Designing a minibinder against an ACT domain-containing protein

The target is an ACT domain-containing protein from Eubacteriales, possibly just one domain of it. Its binding site consists mostly of loops, offering exposed backbone, hydrophobic side chains and an acidic patch.

Target sequence: MTKKCISLKLLPEIYGVVRLDPHVSIPEWATKDGFYSITKTSDELSIVCLQHQIPPTVVCEKDWQILKVLGPLDFSLVGILASLSTPLALNGISIFAISTYDTDYILVKHKDVSAAIKTLSNEGYTFIH

Starting binder, 87 residues: SKEERYQELKQEFAEKKYELEERLKKKGLGQKARPYLRAIQKYMYEGTKEGYRKAKKEVRKMKKKFPDERKLLDELERLLEEMEKLL

Predicted structure:
């Protein structure tokens, strides 16, 4: 029996994941509204944002939803991301993970959301609306 | 059962904590509250009676710092006490 006191919230919107060339300026549509995450490396400019903001001419990985871990989480906490991602992997659910200073965001395909919630609820995690 | 009751308390706590966080954020107090909320989550994550005792102390500190939120904070403290009793 797990005594995990981690809660999650499903964000209602649909997100897209975009790769752009690393020296391209951040497009205005990426930061227009809602949640966004932008990571720049020497190899890529990686963008997560509301799917409907992404121009139709931009190639993107579509139909993601976000399971937000409710925080703030202290840096000393061990195994939070692993404890979330492992049962999802064992159930064949692909994820895209984003860690921030305060918490983690787990992206799952819209078609997998019900299974993801069921899987994590069975592990003892709580979901709020 | 104890497990069912514990899960019910966790759910209620999560919902009320979220409500508290949203209220504090709307009042511009989110940053001021962050250290307390982080400590509460950290101590609850330990999953022990001692962890819950430490979480309750943080809630009591919040009552002094955020007196307008006393009603929700009283409820959070009671829920932590109930969860502690089930360990």
């Amino acid at each position: 029996m797990t005594k995990k006191c981690i809660s999650l919230k499903l964000l209602p919107e649909i997100y897209g994941v975009v790769r752009l060339d690393p020296h391209v300026s951040i497009p205005e549509w990426a930061t227009k509204d809602g949640f966004y995450s932008i990571t720049k490396t020497s190899d890529e400019l990686s963008i997560v944002c509301l799917q409907h903001q992404i121009p139709p001419t931009v190639v993107c990985e579509k139909d993601w939803q976000i399971l937000k871990v409710l925080g703030p989480l202290d840096f000393s906490l061990v195994g939070i991301l692993a404890s979330l991602s492992t049962p999802l992997a064992l159930n064949g659910i692909s994820i895209f993970a984003i860690s921030t200073y305060d918490t983690d965001y787990i992206l799952v395909k819209h078609k997998d959301v019900s299974a993801a919630i069921k899987t994590l609820s069975n592990e003892g995690y709580t979901f709020i609306h | 059962s104890k497990e069912e009751r514990y899960q019910e308390l966790k759910q209620e706590f999560a919902e009320k904590k979220y409500e508290l966080e949203e209220r504090l954020k709307k009042k511009g107090l989110g940053q001021k509250a962050r250290p307390y909320l982080r400590a509460i989550q950290k101590y609850m994550y330990e999953g022990t009676k001692e962890g819950y005792r430490k979480a309750k102390k943080e809630v009591r500190k919040m009552k002094k710092k955020f007196p307008d939120e006393r009603k929700l904070l009283d409820e959070l403290e009671r829920l932590l006490e109930e969860m502690e009793k089930l360990l």

The binder's first helix hydrogen-bonds to target backbone and rests against target I128. Its second helix runs past target P72, D74 and D102 to a hydrophobic patch of I6, L77 and I80. All structures and binding changes here are computed, not measured. Mutations always refer to the binder, and each variant is built on and compared with the running best, initially the starting design.

Problem: What would you expect from E15R/R34N/R38E?

Solution: Expect much weaker binding. Originally, binder E15 lies against target I128, and binder R34 and R38 both form salt bridges with target D102. The variant cannot be placed reliably. Removing both arginines and bringing an acid toward the acidic patch plausibly hurts, though E15R may contribute.

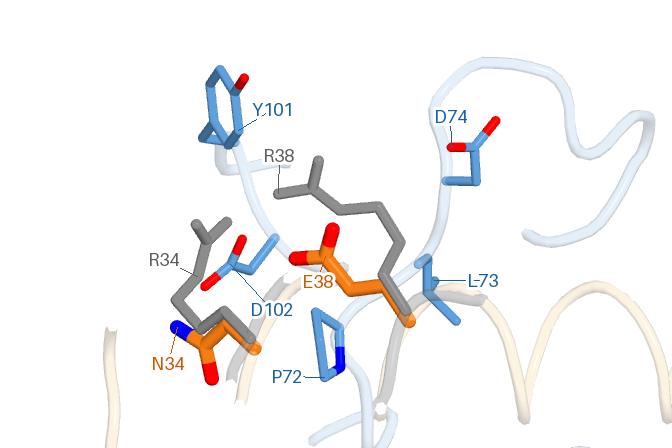
R38E and R34N, laid onto the earlier pose near target P72, D74 and D102, with old side chains gray, new ones orange and target residues blue. Throughout, dashed lines are the polar contacts of just the one model drawn; the discussion ignores those that don't recur across predictions.

Problem: Give me a call on K17Y/E21K/Y45S: keep, cut, or indifferent?

Solution: Cut; predicted binding worsens. Binder Y45 covers target I6, L77 and I80, whereas serine only grazes that area. Binder Y17 lacks lysine's hydrogen bond to the target G71 backbone, and binder K21 supplies one but sits near the like-charged target K68. Lost packing and repulsion are both plausible costs.

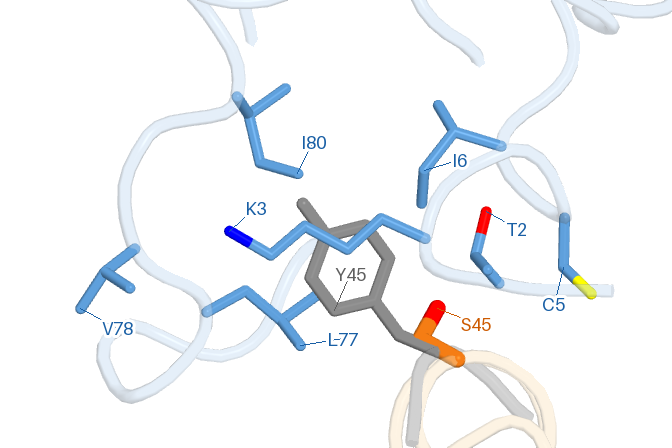
Y45S beside target I6, L77, V78 and I80.

Problem: Does L87Q cost us anything in binding?

Solution: No, it gains predicted binding and becomes the running best. The binder's terminal leucine leans on target K3, while glutamine makes no lasting contact. A polar residue may suit an exposed chain end, but the contacts do not explain the gain.

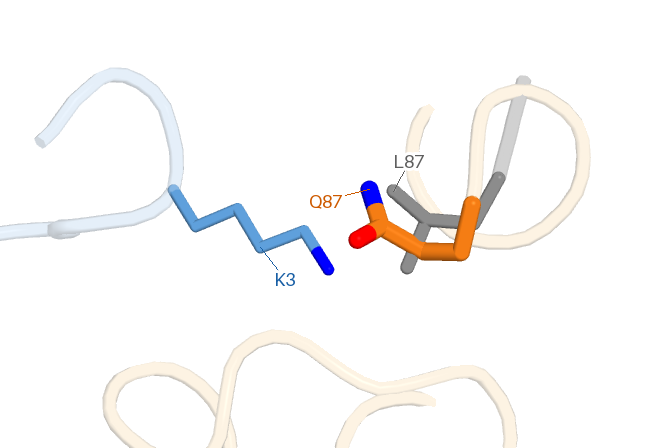
L87Q near target K3.

Problem: What would you expect if K17L/L37I were applied?

Solution: Expect a large drop in binding. Leucine's side chain cannot replace the hydrogen bond from binder K17 to the target G71 backbone. Binder I37 still meets target P72, but nearby binder Q41 loses its hold on target C5 and L73. Either mutation could be responsible.

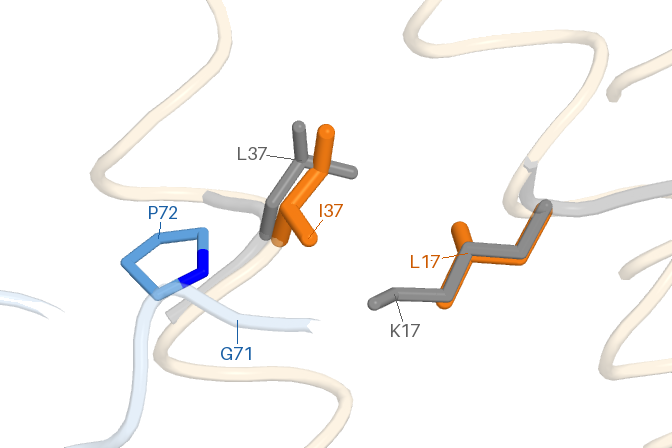
L37I and K17L with target G71 and P72.

Problem: Is E3A/R34K a keep, a cut, or indifferent?

Solution: Cut; modelled binding is far worse. Binder E3 only brushes target T2, but binder R34 lies against target P72 and Y101 and pairs with D102. Neither replacement holds a contact, and the binder docks differently. Charge alone may not substitute for arginine's reach and flat guanidinium group, although R34K is not isolated.

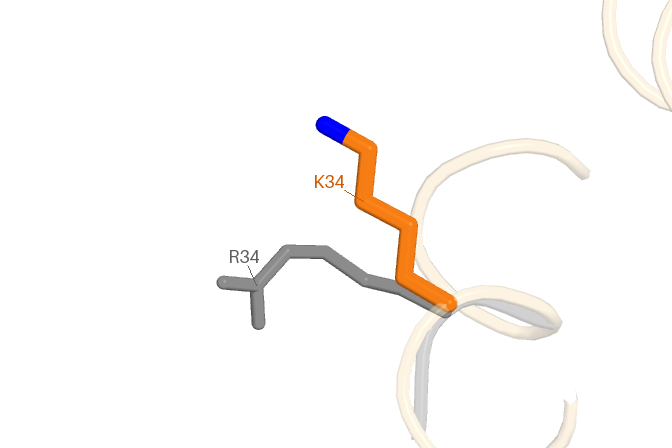
R34K, with the old binder laid onto the new pose and no target residue close enough to draw.

Problem: Does Y45F/R70K cost any binding?

Solution: No, predicted binding improves, and both mutations join the running best. Binder F45 gives up tyrosine's hydrogen bond to the target V78 backbone but keeps the hydrophobic patch, adding contact with target K4 and a backbone-to-backbone hydrogen bond with C5. Binder R38 gains a salt bridge with target D74. Binder position 70 stays out of contact, making Y45F the likelier cause, though unproven.

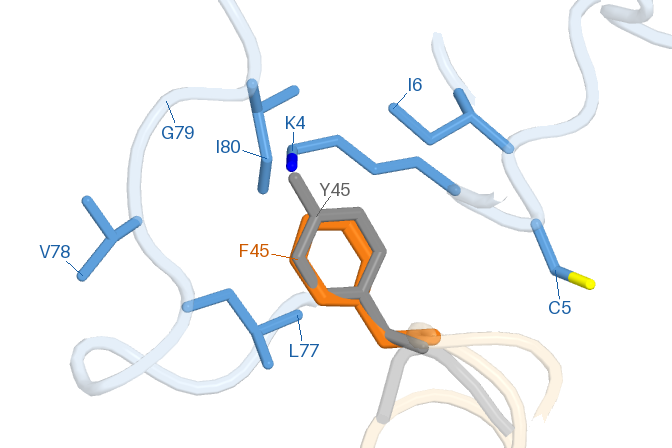
Y45F among target K4, C5, I6, L77, V78 and I80.

Problem: What should we expect from L29K/M44V/F45Y?

Solution: Expect weaker binding. Binder V44 sits against target C5, which methionine only skims, but binder Y45 lacks the backbone bond to that cysteine. Binder Q11 and E15 also lose packing against target T126 and I128. These losses may outweigh the new contacts, or L29K, which touches nothing steadily, may act indirectly.

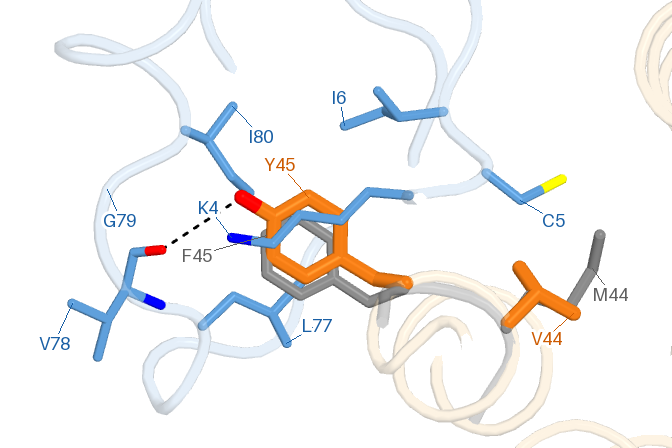
F45Y and M44V with target K4, C5, I6, L77 and I80.

Problem: Give me a call on K10R/E46L: keep, cut, or indifferent?

Solution: Cut; computed binding falls sharply. Binder R10 keeps lysine's hydrogen bond to target G124 and adds others to K4 and T126. However, binder L46 loses glutamate's faint contact with target K3 and K4, and binder F45 loses target K4 and C5. Perhaps arginine crowds the site, or the target lysines favor a neighboring acid.

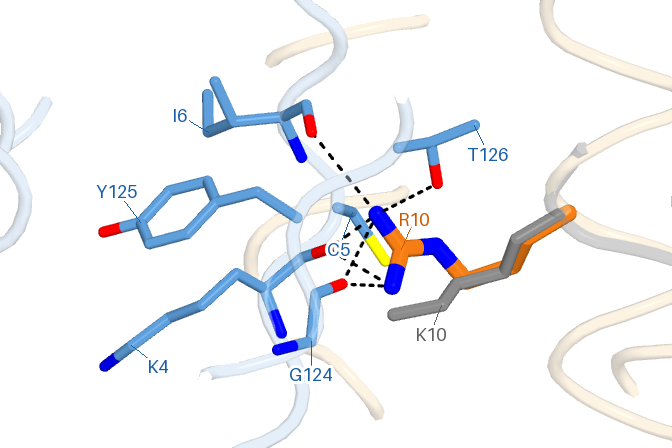
K10R beside target K4, C5, G124 and T126.

Problem: Is there a binding cost to Q7W?

Solution: Yes, a large predicted one. Binder Q7 hardly reaches target M1 and G124, while tryptophan spreads over target G124, Y125 and T126. Meanwhile, binder F45 loses target K4 and its backbone bond to C5. The bulky ring may gain local contact by unseating the rest of the interface.

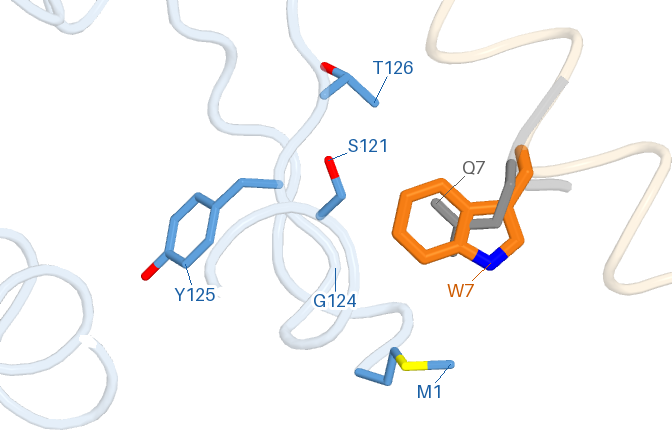
Q7W with target M1, G124, Y125 and T126.

Problem: What would you expect from Q87K?

Solution: Expect weaker binding. Binder Q87 lightly touches target K3, and lysine finds no stable partner. Repulsion between the lysines is conceivable, but the contacts do not explain why glutamine beats both lysine and leucine.

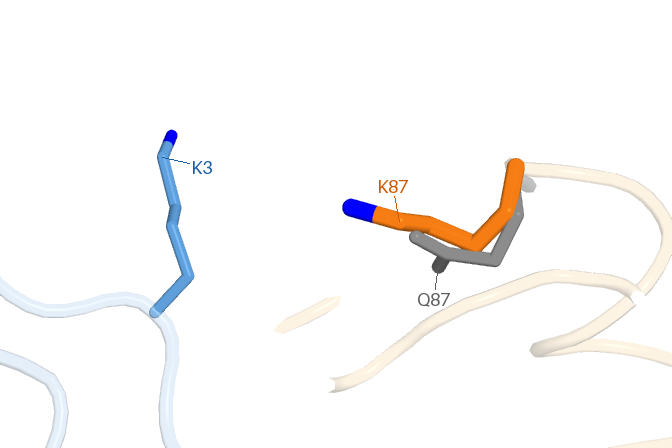
Q87K near target K3.

Problem: Keep, cut, or indifferent on M44V/F45Y/E81D?

Solution: Cut; predicted binding declines. Binder V44 again settles against target C5, while binder Y45 lacks phenylalanine's backbone bond to it and contact with target K4. Binder R38 loses its salt bridge to target D74. Binder position 81 has no steady contact before or after, so its share is unclear.

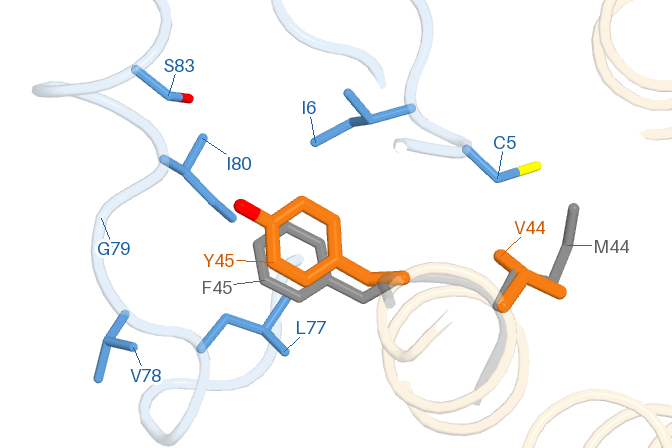
F45Y and M44V beside target C5, I6, L77 and I80.

Problem: Does E3L/Q7L/Y18T cost us anything?

Solution: Yes, much of the predicted binding is lost, and no dependable docking emerges. Binder E3 and Q7 make only glancing contacts, whereas binder Y18 spans target K9, L70 and I128. Threonine is probably too short to cover that surface, though the new leucines may also matter.

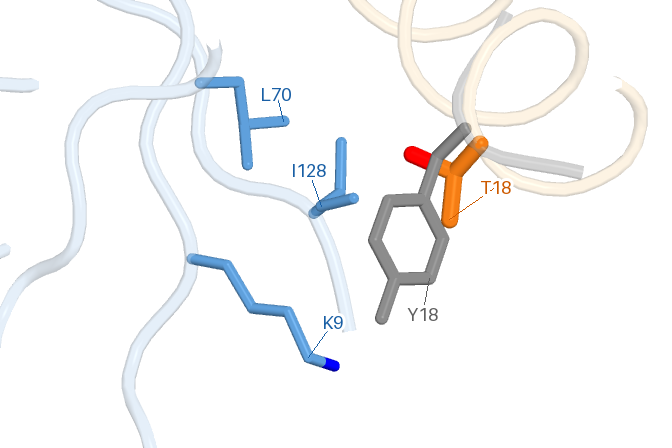
Y18T, laid onto the earlier pose beside target K9, L70 and I128.

Problem: What would you expect if K42F/F45M/E46Q were applied?

Solution: Expect far weaker binding. In the running best, binder K42 lies along target D74 and L77, and binder F45 covers the hydrophobic patch. The variant sits differently, with none of its new residues holding the target. Losing the ring at binder position 45 is one plausible cause.

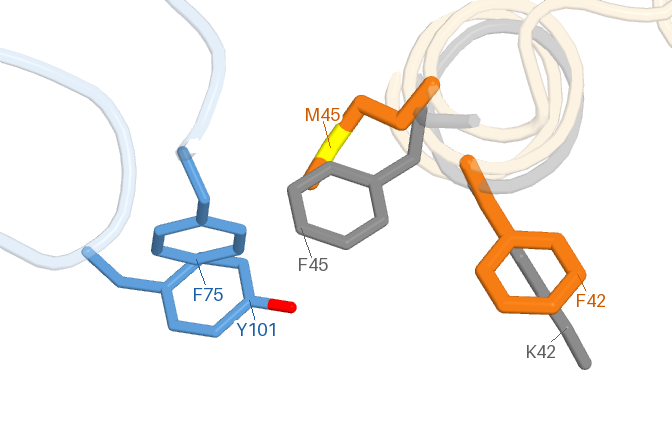
F45M and K42F, with the old binder laid onto the new pose near target F75 and Y101.

Problem: What is your call on E3K/R34M: keep, cut, or indifferent?

Solution: Cut; modelled binding drops steeply. Binder M34 touches target P72 and D102 but cannot form arginine's salt bridge. Binder R38 switches its bridge from target D74 to D102, suggesting that one arginine struggles to serve both acids. E3K removes a faint contact with target M1 and may contribute.

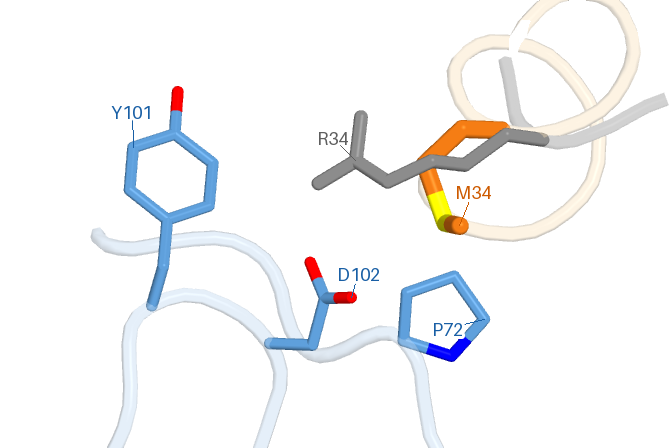
R34M with target P72, Y101 and D102.

Problem: Does M44F/F45M carry a binding cost?

Solution: Yes, the predicted loss is large. The binder shifts, and both positions leave the region around target C5 and I6 for target P72. An aromatic ring at binder position 44 apparently cannot stand in for one at 45.

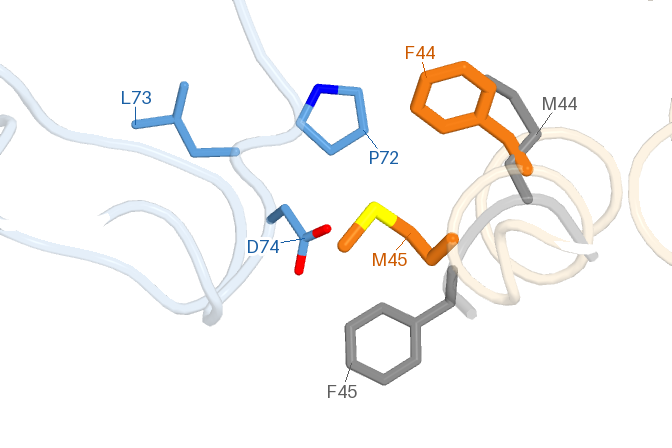
F45M and M44F, with the old binder laid onto the new pose near target P72, L73 and D74.

Problem: What would you expect from E21S/M44V/F45Y?

Solution: Expect stronger binding; this becomes the running best. Binder V44 rests on target C5, and this time binder Y45 keeps both the packing and the backbone bond of phenylalanine. Binder Y6 and K10 gain hydrogen bonds to the backbone of target K3 and T2, while binder S21 and K17 let go of target G71. Since M44V/F45Y loses alongside L29K or E81D, the accompanying mutation seems decisive, though serine has no steady contact to explain why.

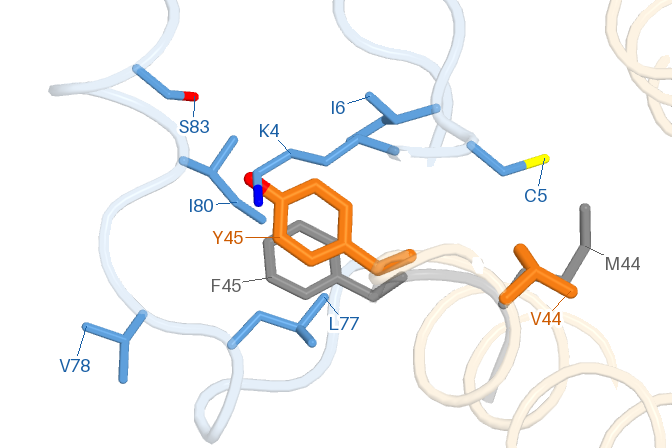
F45Y and M44V among target K4, C5, I6, L77 and I80.

This last variant is the overall best and is predicted to bind far better than the start. It carries E21S/M44V/R70K/L87Q, with binder position 45 back at tyrosine.

Final sequence: SKEERYQELKQEFAEKKYELSERLKKKGLGQKARPYLRAIQKYVYEGTKEGYRKAKKEVRKMKKKFPDEKKLLDELERLLEEMEKLQ

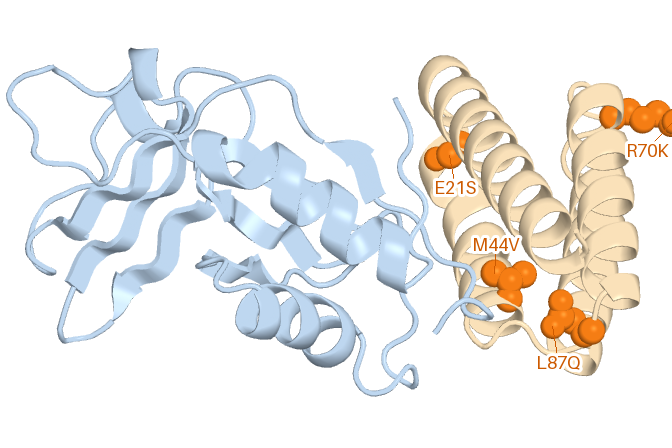
The final complex, with the target pale blue, the binder pale orange and side chains that differ from the start as orange spheres.

The predictions favor an aromatic residue at binder position 45, covering target I6, L77 and I80 while its backbone bonds to target C5. Tyrosine or phenylalanine can serve, depending on context, with valine or methionine at binder position 44. They also favor arginines at binder positions 34 and 38, lying over target P72 and pairing with D102 and D74, and a large ring at binder position 18 against target K9 and I128. Binder K10, Q11 and Q41 supply long polar side chains for the target's exposed backbone, and neutral glutamine does best of those tried at binder position 87.

The predictions disfavor replacing those arginines, removing the rings at binder positions 18 or 45, and placing tryptophan at binder position 7. Most of these preferences are inferred from combined mutations. Extra local contact is no guarantee of better predicted binding, particularly when the contacts around target C5 loosen in exchange.